The binder covers a patch on a glyoxalase from Gammaproteobacteria made mostly of strands and loops, where aromatic and aliphatic side chains lie among polar and charged ones. It is a nanobody, and meets this surface with its three variable loops (CDR1, CDR2 and CDR3) and part of its framework.

Target sequence: MRSIEDFKPFVPSKDYETSKAFYQCMGFTVSWDASEVCEIDTGFGYRFLLLPKNHNNYGESLMLHFMVDSAQAWHDHFESVELCKKFPMTRTAPPTLQPWGLLVAYVWDPAGVLLHFAERPDTDARRQDAGESSSDMSE

Starting nanobody: QLQLVESGGGLVQAGGSMRLSCAASGSGSSYSVGWHRQAPGKQRELVAAILLEALIYDDSVKGRFTISRDNTKNTVYLQMNSLKVEDTAVYYCARDRQSGYKITNYWGQGTQVTVSS

Predicted structure:
């Protein structure tokens, strides 16, 4: 039998303690810390590993893509915790509809890692009315 | 500053083909381009996109539509084959521009595609 029990990407940092604090401010938790690596738990069933290394600034090329139910709620949360005031090397952008079809709020972490908080636009809800199809039983 | 100029729309019979073009003027890099459509009384929806090198298609057009780009002309195309009446909509092109850590999205004014039975 073959299985995979978990999947966790490694995420670089320029300043390990600063990046830990950033993700804690965002609302994630450090579930364990072994000094040369820690686990960041989102609280939604997904985790990643934070490293104290950033060889060749590869954090600036790394993207993490989170599918979320509301990009605006995540953006409002970042504003409410004053994320970028507390971590002025970072930035957020409010949700906008991207050319590739998702509504995305952006976050750049202290190492330049780009986080997507991406929501599917709510077009399907308007199309999913009962009896919308031509095979509606009243016809 | 990025300006998008759409062309190629019009009236076509069901089963026919049509090619839309979107030329961009101005400088700047982008990592996504896309076509969206909006039928009367409905929300704008994704049709096809190129995200970096990945091709993304809505299920309703997969196998019938092809998105492509010509970087030497800074132009994005949508080849639409086997057109159906339900493909009738205003088609919009969209493109991002990345400058530093800022991502800005640009939309064309739209081109009408009408498919008659």
């Amino acid at each position: 039998m073959r299985s995979i029990e978990d999947f966790k990407p490694f995420v670089p940092s320029k300043d390990y303690e600063t990046s830990k604090a950033f993700y804690q401010c965002m609302g994630f938790t450090v579930s364990w810390d072994a000094s040369e690596v820690c686990e960041i738990d989102t609280g939604f069933g997904y985790r990643f590993l934070l490293l104290p290394k950033n060889h060749n600034n590869y954090g600036e090329s790394l993207m993490l893509h989170f599918m979320v139910d509301s990009a605006q709620a995540w953006h409002d949360h970042f504003e409410s915790v004053e994320l970028c005031k507390k971590f002025p090397m970072t930035r957020t952008a409010p949700p906008t509809l991207q050319p590739w079809g998702l509504l995305v709020a952006y976050v750049w972490d202290p190492a330049g890692v780009l986080l997507h908080f991406a929501e599917r636009p709510d077009t399907d809800a308007r199309r999913q009315d009962a009896g919308e199809s031509s095979s509606d039983m009243s016809e | 500053q990025l300006q998008l100029v759409e062309s190629g729309g019009g009236l076509v019979q069901a089963g026919g083909s049509m090619r839309l073009s979107c030329a961009a003027s101005g400088s700047g890099s982008s990592y996504s381009v896309g076509w969206h459509r909006q039928a009367p009384g409905k929300q704008r929806e994704l049709v096809a996109a190129i995200l970096l090198e990945a091709l993304i298609y809505d299920d309703s057009v997969k196998g019938r539509f092809t998105i492509s780009r010509d970087n030497t002309k800074n132009t994005v195309y949508l080849q639409m084959n086997s057109l159906k009446v339900e493909d009738t909509a205003v088609y919009y092109c969209a493109r991002d521009r990345q400058s530093g850590y800022k991502i800005t999205n640009y939309w064309g004014q739209g081109t009408q595609v009408t498919v008659s039975s």

Residues are numbered sequentially along each chain, not by an antibody scheme. Every structure and outcome here is computed, and nothing has been measured.

Problem: Trial 1 makes the swap V33N in CDR1, where valine grazes the target's Pro99. What does a polar amide do here?

Solution: Predicted binding is essentially unchanged. Asparagine grazes the same proline, while the pose shifts and the binder's Tyr101 loses its backbone hydrogen bond to target Arg91. The starting design stays.

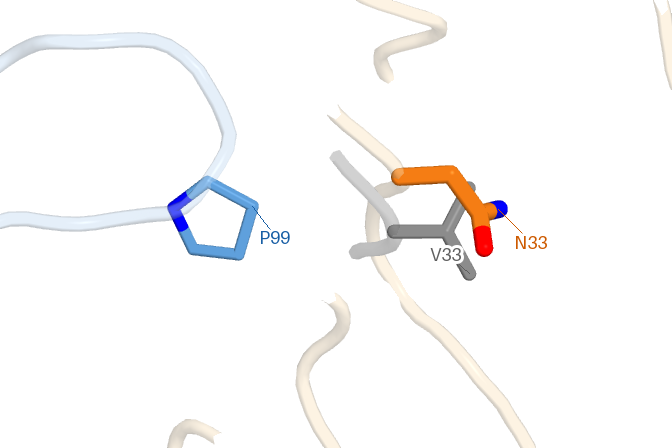
V33N beside target Pro99, with the old side chain gray, the new one orange and target residues blue. The close-ups each come from a single predicted structure, whose polar contacts are dashed; the text counts only contacts that most of the models share.

Problem: Trial 2 pairs A94D and Y101T in CDR3. Ala94 rests on target Pro99, while Tyr101 hydrogen-bonds to the target's Glu60 and Arg91 and lies against its Trp108. How does the pair fare?

Solution: The predicted loss is large, and no reliable pose emerges. A charge against proline or the missing aromatic ring could each be responsible.

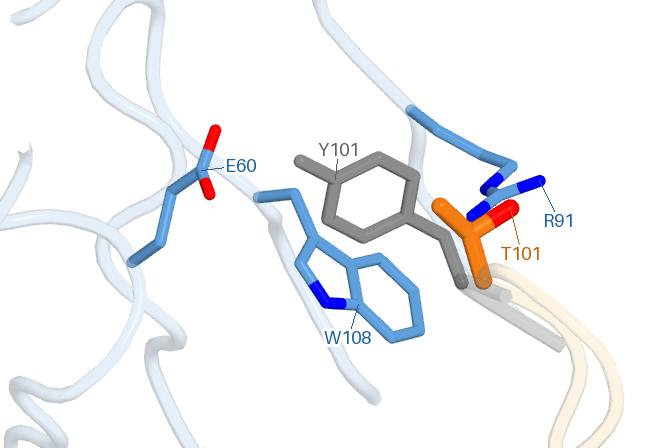
Y101T laid onto the earlier pose, with target Glu60, Arg91 and Trp108.

Problem: Trial 3 tries V33D. What happens when the CDR1 valine skimming target Pro99 becomes an acid?

Solution: Predicted affinity rises, making this the best design so far. Asp33 still only skims the proline. In a shifted pose, binder Tyr101 reaches target Gly112, while backbone-mediated hydrogen bonds with target Arg91 and Leu97 disappear. These contacts do not explain the gain.

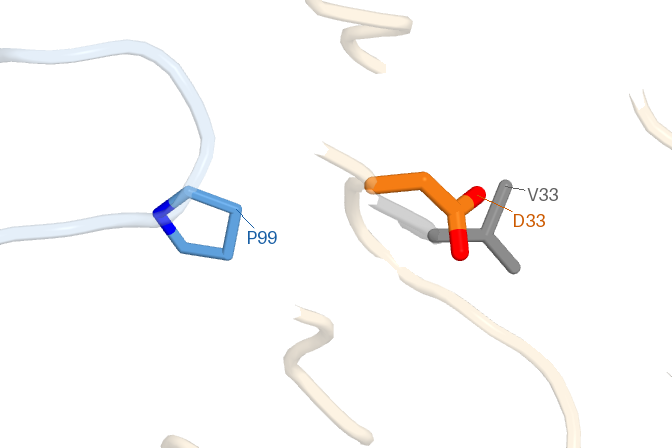
V33D beside target Pro99.

Problem: Trial 4 builds on V33D with S32D in CDR1 and N105G in CDR3. Ser32 sits against target Trp100, and Asn105 hydrogen-bonds to target Thr96 and Gln98. What follows?

Solution: Predicted binding is sharply reduced, with no dependable pose. Glycine cannot make side-chain hydrogen bonds, and aspartate may sit poorly against tryptophan, but the two effects cannot be separated.

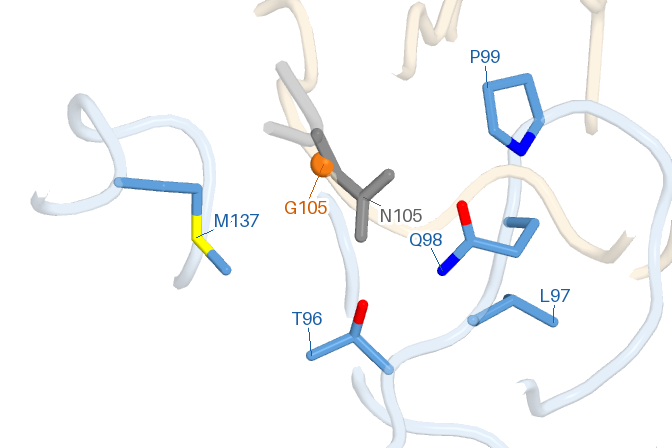
N105G laid onto the earlier pose, with target Thr96, Leu97 and Gln98.

Problem: Trial 5 enlarges two CDR3 residues with D96E and I103Y. Asp96 contacts target Pro99, and Ile103 lies against target Tyr106 and Trp108. Does extra size help?

Solution: The variant underperforms in silico. Both residues keep their partners, and Glu96 adds a hydrogen bond to target Tyr106. However, the pose moves and binder Tyr101 loses its bond to target Glu60, so the added bulk may displace useful contacts.

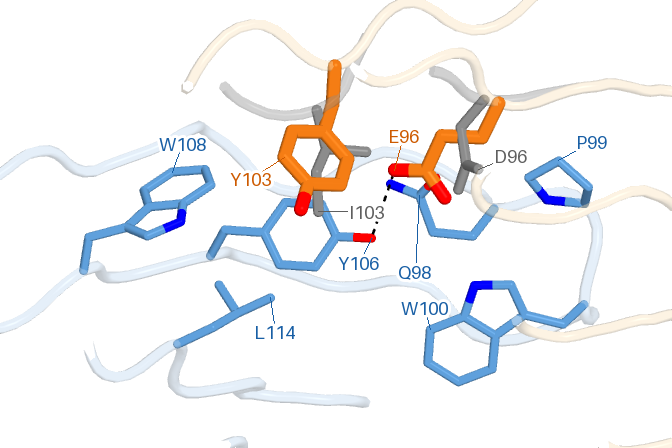
D96E and I103Y with target Pro99, Tyr106 and Trp108.

Problem: Trial 6 makes K102Q in CDR3, where lysine brushes target Trp108. Does its charge matter?

Solution: The swap is predicted to be neutral and is not kept. Glutamine only brushes target Arg91 and Trp108, suggesting a peripheral position that needs no charge.

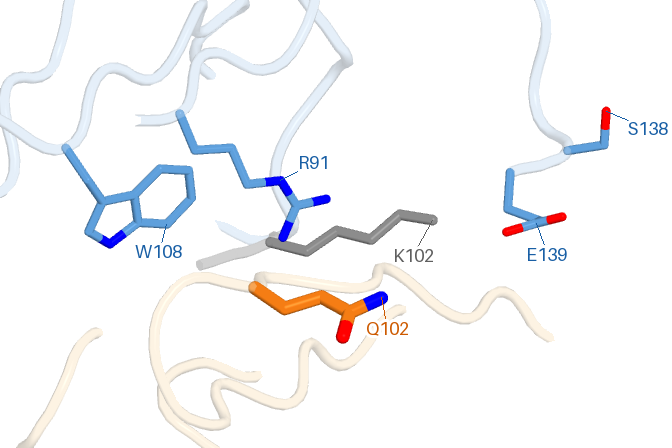
K102Q with target Arg91 and Trp108.

Problem: Trial 7 makes Y101H. This CDR3 tyrosine now hydrogen-bonds to the target's Glu60 and leans on its Arg91, Trp108 and Gly112. How does a smaller ring compare?

Solution: Predicted affinity holds about level, and tyrosine stays. In a shifted pose, histidine bonds to Glu60, contacts Trp108 and reaches Arg91 through a backbone bond. Another polar ring can apparently do the same job.

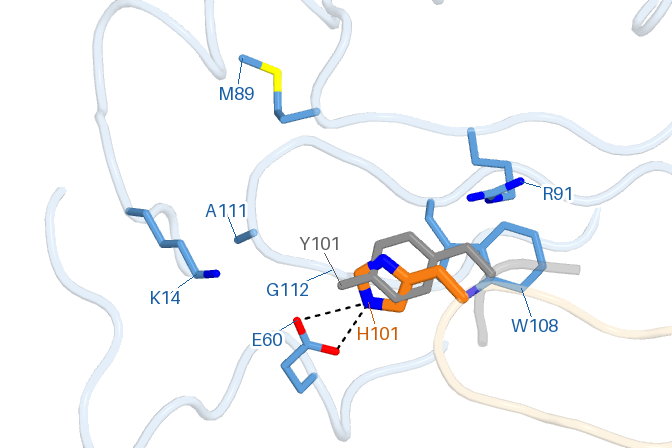
Y101H with target Glu60, Arg91 and Trp108.

Problem: Trial 8 makes S32L in CDR1, where serine lies against target Trp100. How does a larger, hydrophobic side chain fare?

Solution: It is predicted to be strongly deleterious, and the binder cannot be placed with confidence. Leucine often suits tryptophan, so lack of room is the likelier cause.

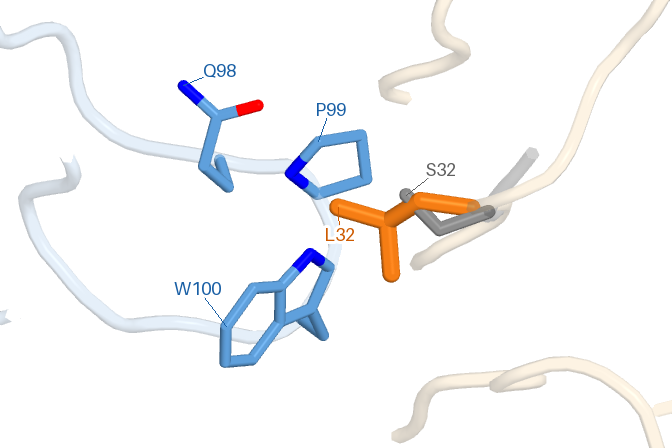
S32L laid onto the earlier pose, with target Pro99 and Trp100.

Problem: Trial 9 combines S32M and T104K. The CDR1 serine meets target Trp100, while Thr104 in CDR3 has no consistent target partner. What do two long, flexible side chains do?

Solution: Predicted affinity falls steeply, leaving no trustworthy pose. Crowding at binder position 32 would match the leucine result, though the lysine may contribute.

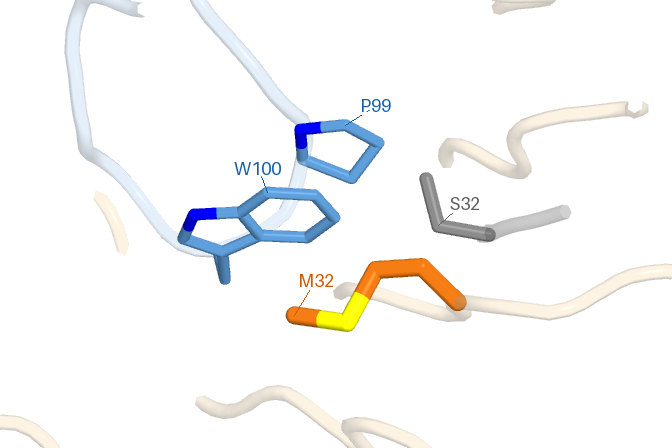
S32M with target Pro99 and Trp100.

Problem: Trial 10 makes K102Y. What comes of a ring in place of the CDR3 lysine that lightly touches target Trp108?

Solution: The result is a predicted loss. Tyr102 settles against target Arg91 as the pose shifts, and binder Tyr101 loses that contact. The ring may compete with its neighbor.

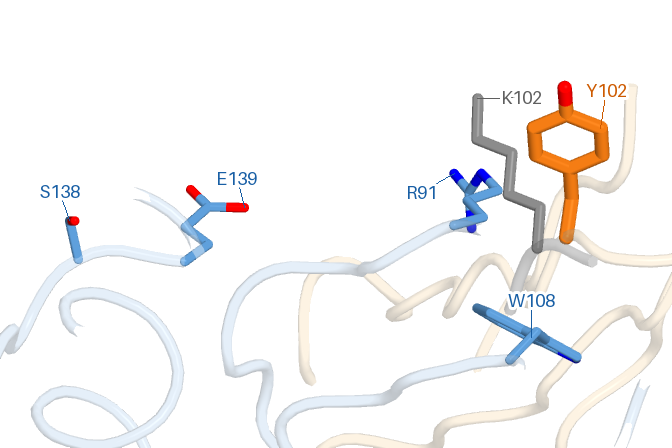
K102Y with target Arg91 and Trp108.

Problem: Trial 11 makes D96Y in CDR3, where aspartate rests on target Pro99. Does an aromatic side chain suit this spot?

Solution: The variant underperforms badly in silico and yields no reliable pose. Tyrosine can stack on proline, but here it is probably too large.

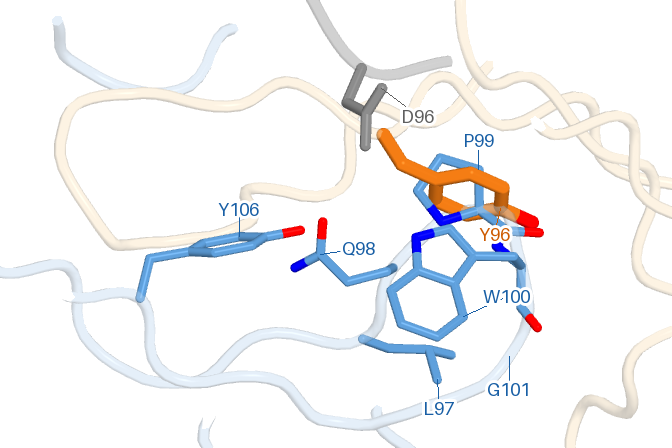
D96Y laid onto the earlier pose, with target Pro99, Trp100 and Tyr106.

Problem: Trial 12 makes Y101R, replacing the CDR3 tyrosine that bonds to target Glu60 and lies on target Trp108. What does a positive charge bring?

Solution: Predicted binding is about the same, so the swap is set aside. Arginine forms a salt bridge with Glu60 and keeps the Trp108 contact. It also nears the target's like-charged Lys14, and binder Asn105 loses its hydrogen bonds, which may offset the bridge.

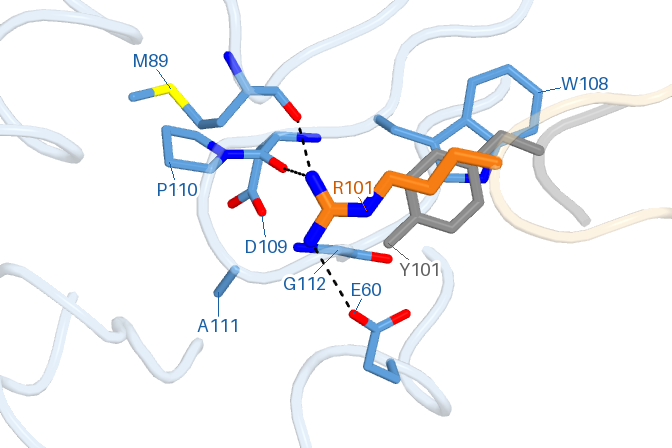
Y101R with target Glu60, Met89 and Trp108.

Problem: Trial 13 makes I56V in CDR2, where isoleucine just reaches target Trp100. Does one carbon matter?

Solution: Predicted binding is reduced. Valine holds no lasting contact with the target, and the pose shifts, parting binder Tyr101 from target Gly112. Isoleucine's reach may help seat the binder.

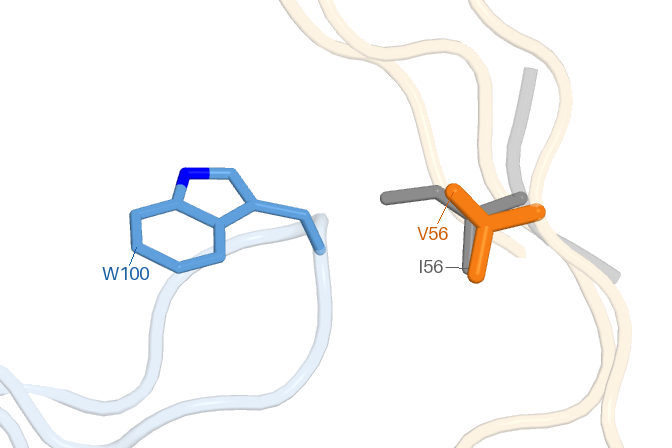
I56V beside target Trp100.

Problem: Trial 14 joins Q98I and Y101R in CDR3. The binder's Gln98 grazes target Trp108, and its Tyr101 engages target Glu60, Arg91, Trp108 and Gly112. What is the combined effect?

Solution: The pair is predicted to be neutral and is not carried forward. Ile98 presses against Trp108 and Arg101 bridges to Glu60. Nearby target Lys14 and a lost bond between binder Asn105 and target Gln98 may cancel these additions.

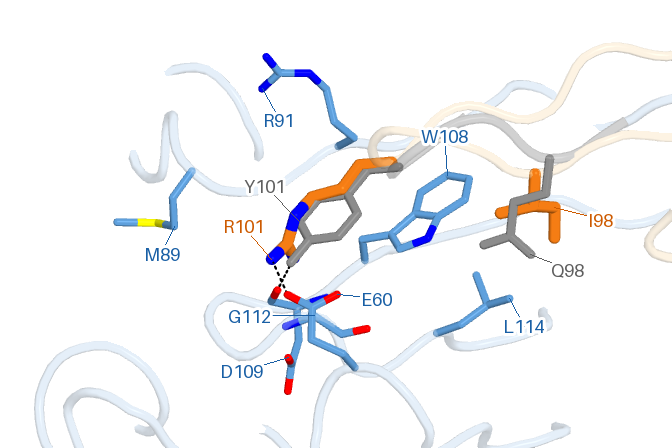
Q98I and Y101R with target Glu60, Arg91 and Trp108.

Problem: Trial 15 makes Y101I. How does a purely hydrophobic residue compare with the CDR3 tyrosine that spans target Glu60, Arg91, Trp108 and Gly112?

Solution: Predicted affinity falls. The pose shifts and isoleucine retains only Arg91. Histidine and arginine both keep Glu60 and Trp108, so losing those partners probably matters.

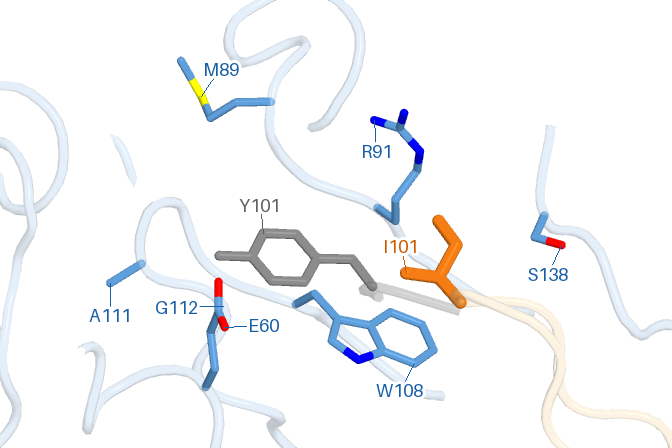
Y101I with target Glu60, Arg91 and Trp108.

Problem: Trial 16 makes D96G. What happens when the CDR3 side chain lying against target Pro99 is removed?

Solution: Predicted binding is improved, and D96G joins V33D in the best design so far. Glycine hardly meets the proline, but binder Tyr31, Leu52 and Ile56 now rest on target Leu114, Met63 and Trp100, respectively. Less bulk or a more flexible backbone may let the other loops settle closer.

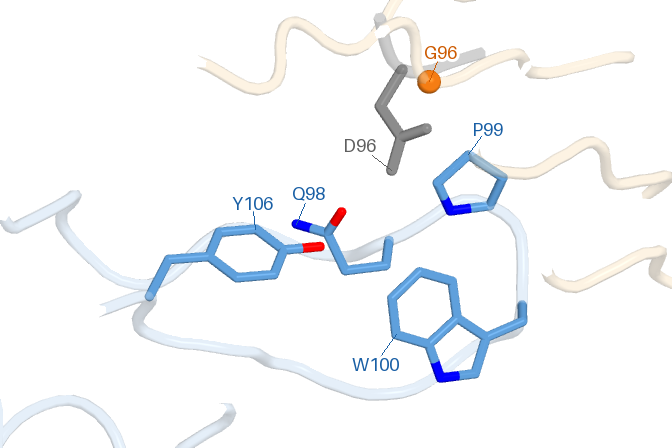
D96G with target Pro99, Trp100 and Tyr106.

Problem: Trial 17 removes two positive charges from CDR3 with R95L and K102Q. Arg95 skims target Pro99, and Lys102 skims target Trp108. How does the design respond?

Solution: It outperforms its parent in silico, and both swaps are kept. The contacts stay marginal and offer no explanation. K102Q alone is neutral in an earlier design, which hints at R95L or the combination, but leucine is not tried alone.

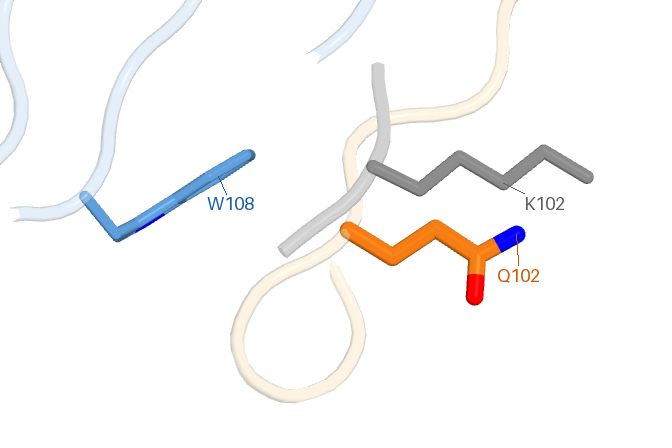
K102Q beside target Trp108.

Problem: Trial 18 makes Y57N in CDR2, where tyrosine has no persistent contact with the target. Does a smaller residue change anything?

Solution: Predicted binding is effectively unchanged, and tyrosine remains. Asparagine finds no regular partner either, suggesting a position outside the interface.

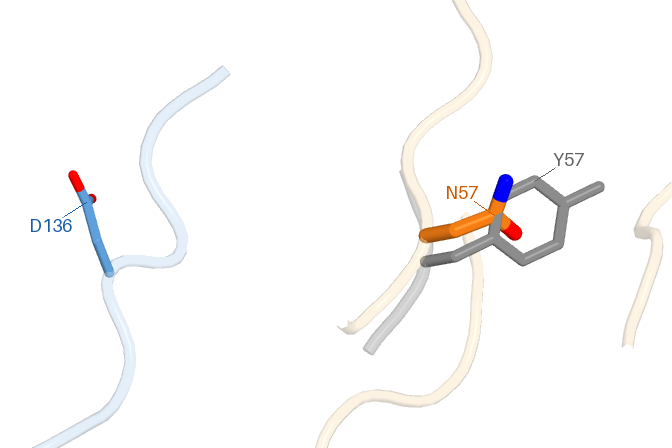
Y57N with target Asp136.

The best design overall comes from trial 17 and carries V33D, R95L, D96G and K102Q. It shows a large predicted gain over the start, with an interface modelled at moderate confidence.

Final nanobody: QLQLVESGGGLVQAGGSMRLSCAASGSGSSYSDGWHRQAPGKQRELVAAILLEALIYDDSVKGRFTISRDNTKNTVYLQMNSLKVEDTAVYYCALGRQSGYQITNYWGQGTQVTVSS

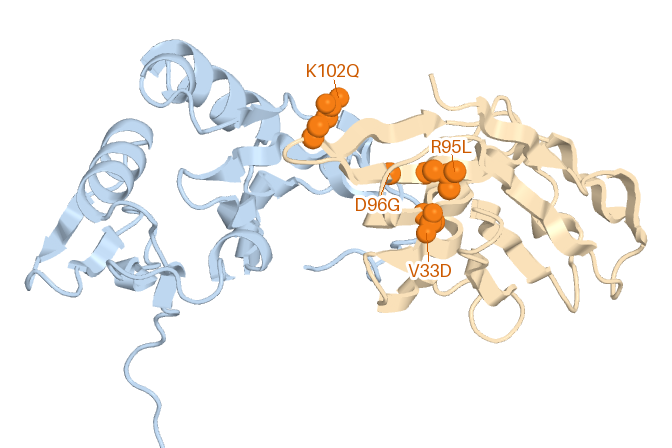
The whole final complex, with the target pale blue, the binder pale orange and side chains that differ from the start as orange spheres.

What does this target want from a binder? The predictions favor a close, largely hydrophobic fit around its Pro99 and Trp100. The binder's Tyr31, Ser32, Leu46, Ala49, Leu51 and Ile56 surround the tryptophan, while its Ser32 and Ala94 meet the proline and its His36 bonds to the proline's backbone. Small residues are favored nearby, serine at binder position 32 and glycine at 96.

Farther along CDR3, the predictions favor a residue at 101 that can both bond to target Glu60 and lie against target Trp108, as tyrosine, histidine and arginine do. Binder Ile103 covers target Tyr106 and Trp108, and binder Asn105 offers an amide to target Thr96 and Gln98. The binder's Asp33, and its Leu95 together with Gln102, are also favored, for unclear reasons.

On the binder, the predictions argue against bulk at 32 or 96, tyrosine at 102, isoleucine at 101 and shortening Ile56. They also suggest weighing any new hydrogen bond or salt bridge against the contacts lost elsewhere.